Substitutions in a nanobody designed against RNA 2',3'-cyclic phosphodiesterase

The target was RNA 2',3'-cyclic phosphodiesterase from Alicyclobacillus.

Target sequence: MHEAQRGEVQRGEGRRLFFGIALPDTLKQSLGRMQQALQRSGVAAGNWSDPSLFHITVLFLGQRPEEERERLVEAGARAASLASPFELTLGTLGVFERNRILWMGLAENDGMASLRQLHAAVQRAVGALELRDWQLDTRRYQPHLTLARKLDVRTFQALDVPSDIEDAGRGGVRMFPVEQLCLFESTRMAGKLTYPVVKAFPLG

Starting nanobody, numbered sequentially rather than by an antibody scheme: QVQLQESGGGLVQAGGSLRLSCAASGNTILVLYMGWYRQAPGKEREFVAGIFVDLPDYADSVKGRFTISRDNAKNTVYLQMNSLKPEDTAVYYCAAQNLRRESLYWGQGTQVTVSS

Every structure and binding effect reported here was predicted by computation, not measured.

Trial 1. The substitution L104R was made in CDR3 of the starting design, the initial reference, where the leucine rested against R170 in a target loop. Once it was made, the predicted interaction was greatly strengthened, and the variant became the reference. The arginine formed a hydrogen bond to the backbone of target G172, and binder F52, Q97 and L99 all came into contact with target V173. Binder L55 lost touch with target T26, and binder P56 lost its backbone hydrogen bond to target R174. A glycine-rich loop offers accessible backbone groups, which probably suited a polar side chain better than leucine.

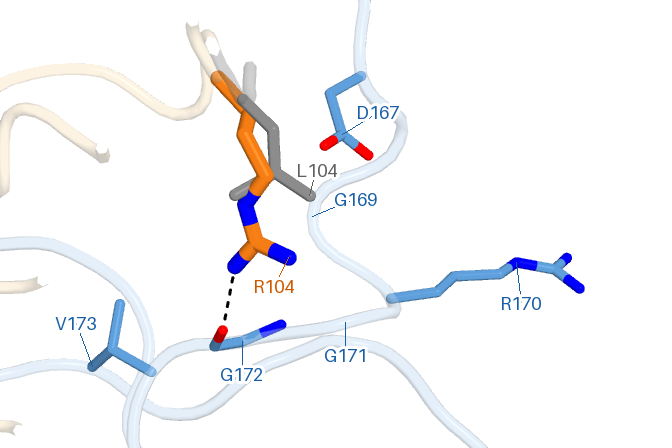
The L104R substitution beside target D167 and G169 to V173, with the old side chain in gray, the new one in orange and target residues in blue. Each close-up shows one of several predicted models, with close polar atoms joined by dashes; some don't hold up in repeat predictions, and the text doesn't count them.

Trial 2. In CDR1, I29A shortened an isoleucine that lay against L159 of a target helix. With this substitution, the binder was predicted to grip the target worse, and the reference was retained. The alanine only grazed target S41. Binder D57 lost its salt bridge and packing with target R174, although P56 recovered its hydrogen bond to that residue and L55 reached target S30. Either the smaller hydrophobic contact or the broken salt bridge may have been responsible.

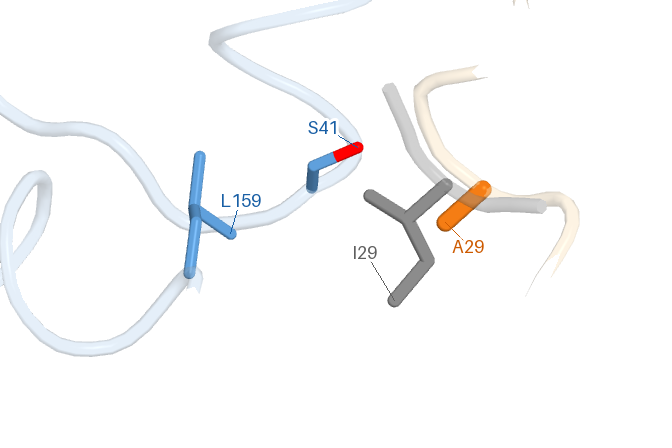
The I29A substitution with target S41 and L159.

Trial 3. L32F placed an aromatic ring at a CDR1 position where leucine contacted the helical target residue M34. The variant's computed engagement with the target intensified, and it became the reference, carrying R104 and F32. The phenylalanine kept M34 and extended to A37 and L38 on the same helix. Binder P56 regained its hydrogen bond to target R174, and binder L99 met target M104. The larger ring appeared to cover a nonpolar patch that leucine had only partly occupied.

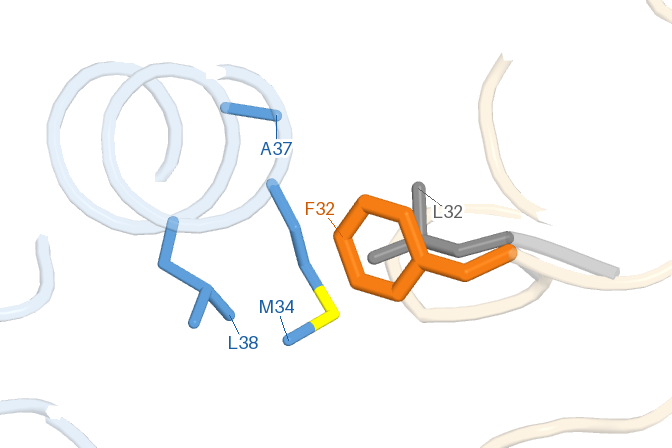
The L32F substitution with target M34, A37 and L38.

Trial 4. D57G removed a CDR2 side chain that lay against R174 in a target strand. Predicted binding strength was lower than for the reference, and the substitution was discarded. The glycine made only marginal contact with target V173, and binder L99 separated from target M104. Losing a negative charge near the arginine could account for the decline, as could the added flexibility of glycine.

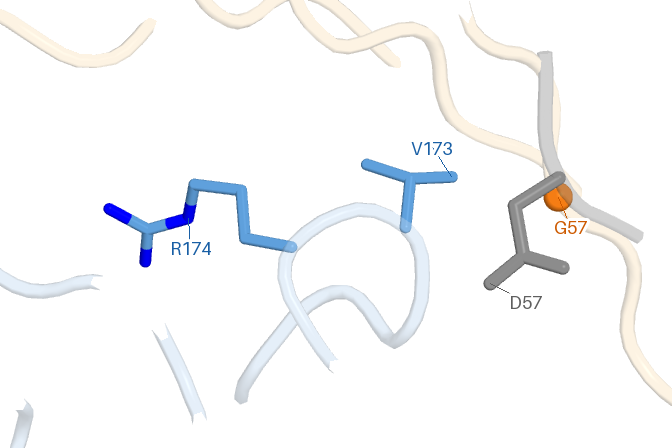
The D57G substitution with target V173 and R174.

Trial 5. P56L replaced the neighbouring CDR2 proline, whose backbone was hydrogen-bonded to target R174. Once the leucine was introduced, the predicted interaction was severely undermined, and the reference stood. The variant could not be placed on the target with confidence, so no new contacts could be assigned. Leucine can offer the same backbone carbonyl, which suggested that the conformational restraint of the proline ring was what had been lost.

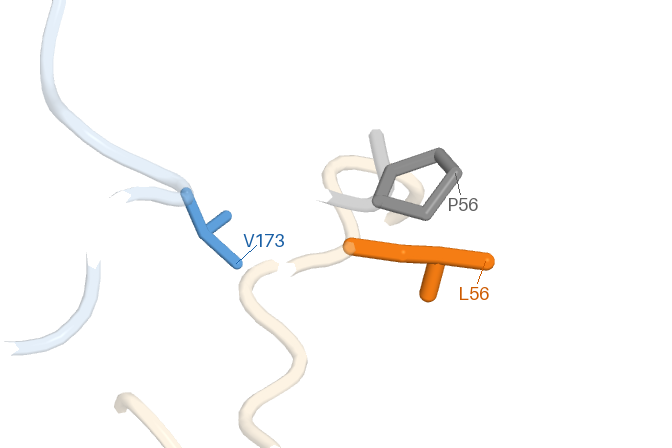
The P56L substitution with target V173.

Trial 6. F32H exchanged the CDR1 ring that covered target M34, A37 and L38 for a smaller, polar one. With histidine, the modelled grip on the target was far worse, and phenylalanine was kept. The nanobody adopted a different pose, in which H32 retained only A37 of those partners. Since both leucine and phenylalanine had contacted M34, the patch seemed to require hydrophobicity, for which a ring shape alone could not compensate.

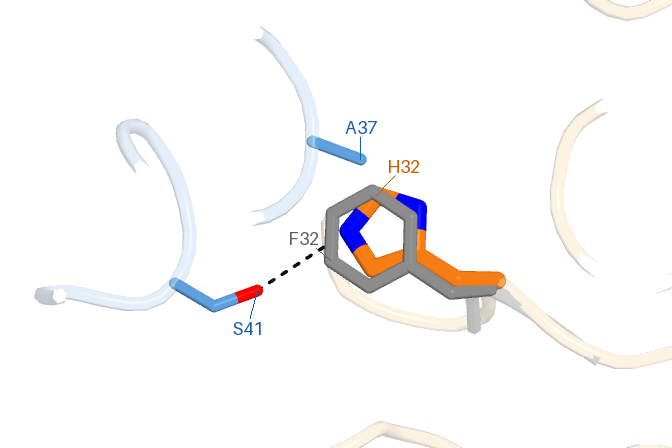
The F32H substitution with target A37 and S41, the old binder being superimposed on the new pose.

Trial 7. R104H altered the CDR3 arginine that donated a hydrogen bond to the backbone of target G172. The variant's predicted engagement remained about steady, and the reference kept its arginine. The histidine merely brushed target I165, E166, D167, A168 and R170. Binder Y105, however, gained packing and a hydrogen bond with target S163, and F52 reached target S30. The bond to G172 therefore appeared dispensable, either because these contacts compensated or because polarity at position 104 mattered more than any particular bond.

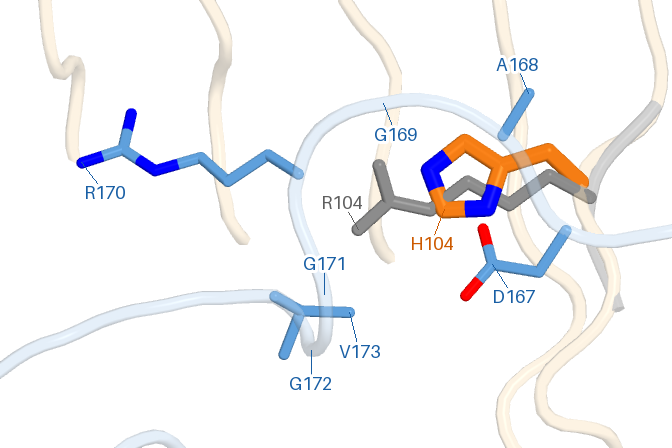
The R104H substitution beside the target segment from D167 to V173.

Trial 8. Y33T reduced a CDR1 tyrosine in contact with the target strand residue V173 to a short, branched side chain. Computed binding strength fell below that of the reference, and the substitution was not adopted. The threonine still reached V173, but binder F52 and Q97 no longer did, and D57 came away from target R174. The bulk of the tyrosine may thus have supported the neighbouring side chains against this strand.

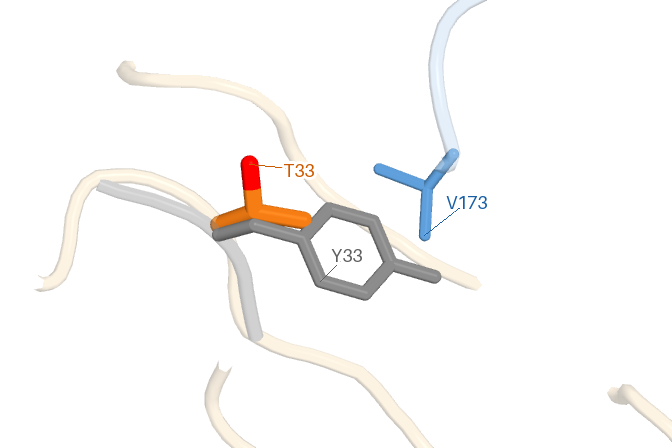
The Y33T substitution with target V173.

Trial 9. R100K changed a CDR3 arginine that lay against target F156 and formed a hydrogen bond with target Q157. Once it was made, the predicted interaction was roughly preserved, and the reference was left unchanged. The lysine kept F156, added target V161, and exchanged the Q157 bond for hydrogen bonds to the backbone of target F156 and L159. Both residues have an aliphatic stem and a positively charged tip, which probably allowed either to serve where this helix gives way to a loop.

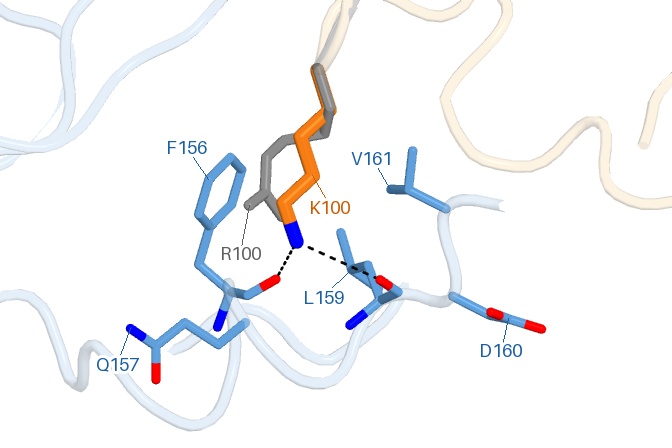
The R100K substitution with target F156, Q157, L159, D160 and V161.

Trial 10. N27S shortened a CDR1 asparagine that only skimmed the target loop residues D160 and V161. With serine, the binder was predicted to grip the target far worse, and the asparagine was retained. The serine remained in faint contact with D160. Elsewhere, binder F52 and Q97 lost target V173 and L99 lost target M104, while V53 and L55 gained target S30. The slight direct contacts did not explain so large an effect, and the asparagine may instead have helped to shape CDR1.

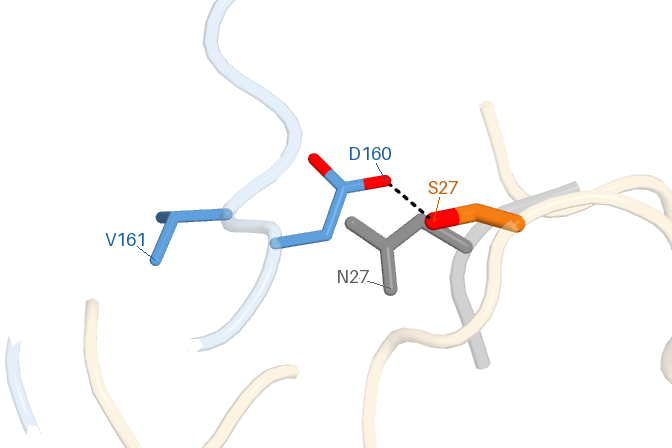
The N27S substitution with target D160 and V161.

Trial 11. P56I introduced a β-branched residue in place of the CDR2 proline bonded through its backbone to target R174. The variant's predicted engagement faded sharply, and it was set aside. As with leucine, no reliable binding arrangement emerged. Isoleucine restricts the backbone somewhat, but apparently not in the way proline did, although excess bulk remained a possible cause for both variants.

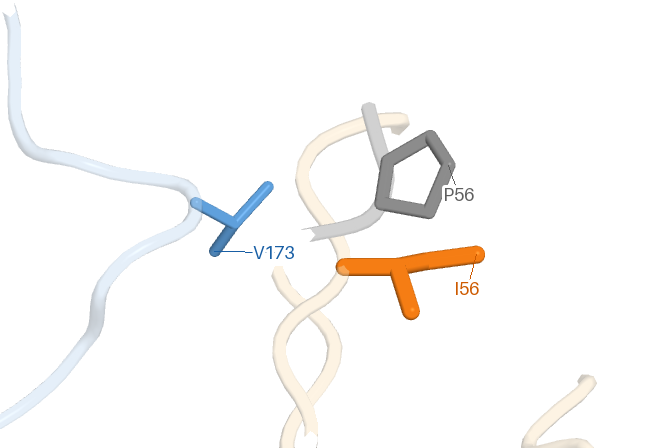
The P56I substitution with target V173.

Trial 12. P56A tested a small side chain at the same position, again replacing the proline hydrogen-bonded to target R174. Predicted binding strength was far lower than for the reference, which was retained. The alanine lacked that bond and scarcely reached target V173. Binder D54, D57 and L99 lost their packing against target R33, R174 and M104, respectively, while L55 gained target S30. Bulk could not explain this result, so all three replacements pointed to a role for proline in holding the CDR2 conformation.

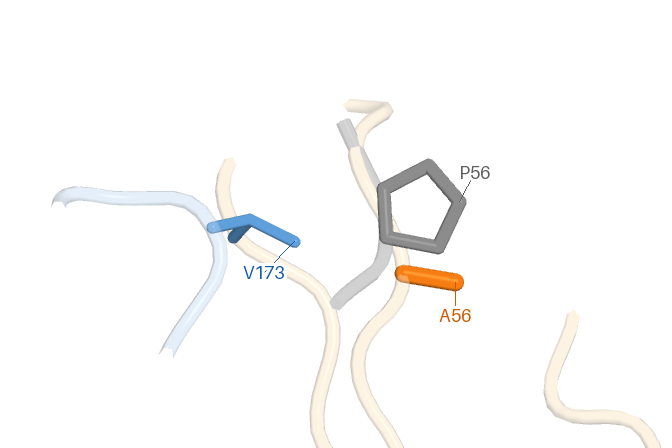
The P56A substitution with target V173.

Trial 13. I29A was made again, now in a reference containing F32, where the CDR1 isoleucine still lay against target L159. Once it was made, the predicted interaction was strengthened, and the variant became the reference, carrying A29, F32 and R104. The alanine lightly contacted target S41 and L159, while binder D57 lost its packing with target R174 and Q97 with target V173. These losses did not explain the improvement. The background differed from trial 2 only by L32F, so the smaller residue may have eased crowding around the phenylalanine, although variation between predictions could not be excluded.

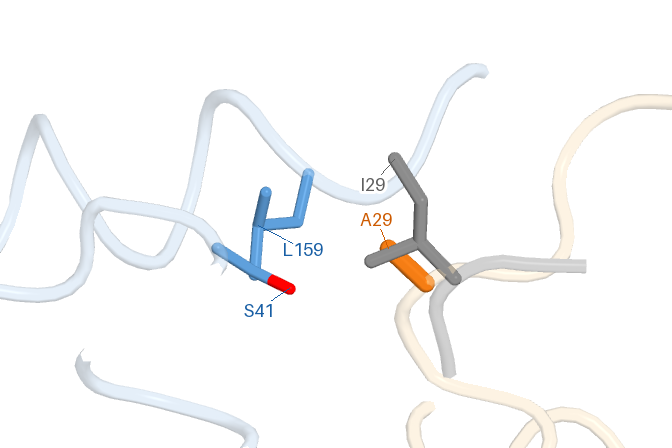
The I29A substitution with target S41 and L159.

Trial 14. L55W enlarged a CDR2 leucine that sat between the helical target residues T26, L27 and S30 and the strand residue R174. With tryptophan, the modelled grip was worse, and leucine was kept. The new ring formed a hydrogen bond with T26, retained L27 and R174, and reached target F176, but left S30. Binder F52 also gained target S30 and M104, and D57 regained target R174. The added contacts did not account for the decline, which might have reflected strain in fitting so large a ring.

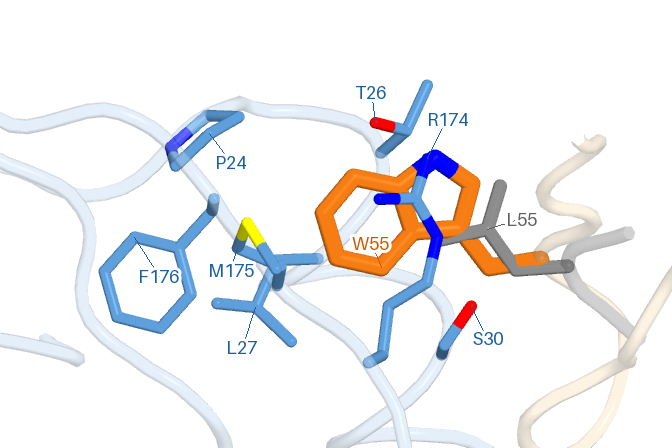
The L55W substitution with target P24, T26, L27, S30, R174, M175 and F176.

Trial 15. L30K put a positive charge at a CDR1 position where leucine contacted target L159. The variant's computed engagement faded markedly, and the reference was retained. The nanobody moved to a different pose, with the lysine only just reaching target R40. A charged side chain was probably a poor partner for the nonpolar L159, and the loss of this contact may have unseated CDR1.

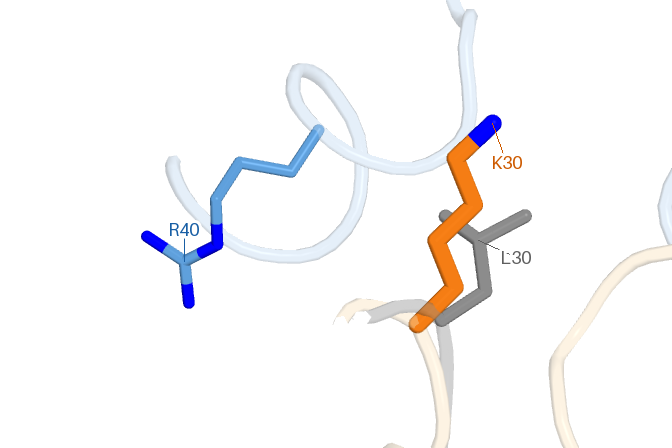
The L30K substitution with target R40, the old binder being superimposed on the new pose.

The best design was that of trial 13, combining L104R, L32F and I29A. It had a confidently modelled interface and was predicted to bind far better than the starting nanobody.

Final sequence: QVQLQESGGGLVQAGGSLRLSCAASGNTALVFYMGWYRQAPGKEREFVAGIFVDLPDYADSVKGRFTISRDNAKNTVYLQMNSLKPEDTAVYYCAAQNLRRESRYWGQGTQVTVSS

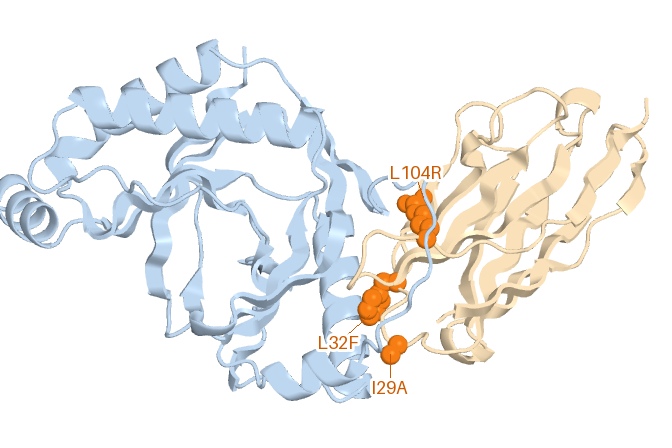
The whole final complex, with the target in pale blue, the binder in pale orange and the side chains that differ from the start as orange spheres.

Against this target, the predictions favored a hydrophobic centre bordered by polar contacts. In CDR1, they favored phenylalanine at position 32 over target M34, A37 and L38, leucine at 30 against target L159, and the bulky Y33 against target V173. Asparagine was preferred to serine at 27, and alanine helped at 29 only alongside F32. In CDR2, they favored proline at 56 and aspartate at 57 near target R174, with leucine rather than tryptophan at 55.

In CDR3, the predictions favored a polar residue at 104, arginine or histidine, facing the target loop around R170, and accepted either arginine or lysine at 100 beside target F156. Several other binder residues contributed to the final model but were never varied. F52 lay among target L27, L31, M34, L90 and V173, and L99 formed a backbone hydrogen bond with target L93. Binder D54, R101 and E102 made salt bridges with target R33, D160 and R170, respectively. The substitutions most strongly disfavored by the predictions were those that put a polar or charged side chain at 30 or 32, shortened N27, or replaced P56.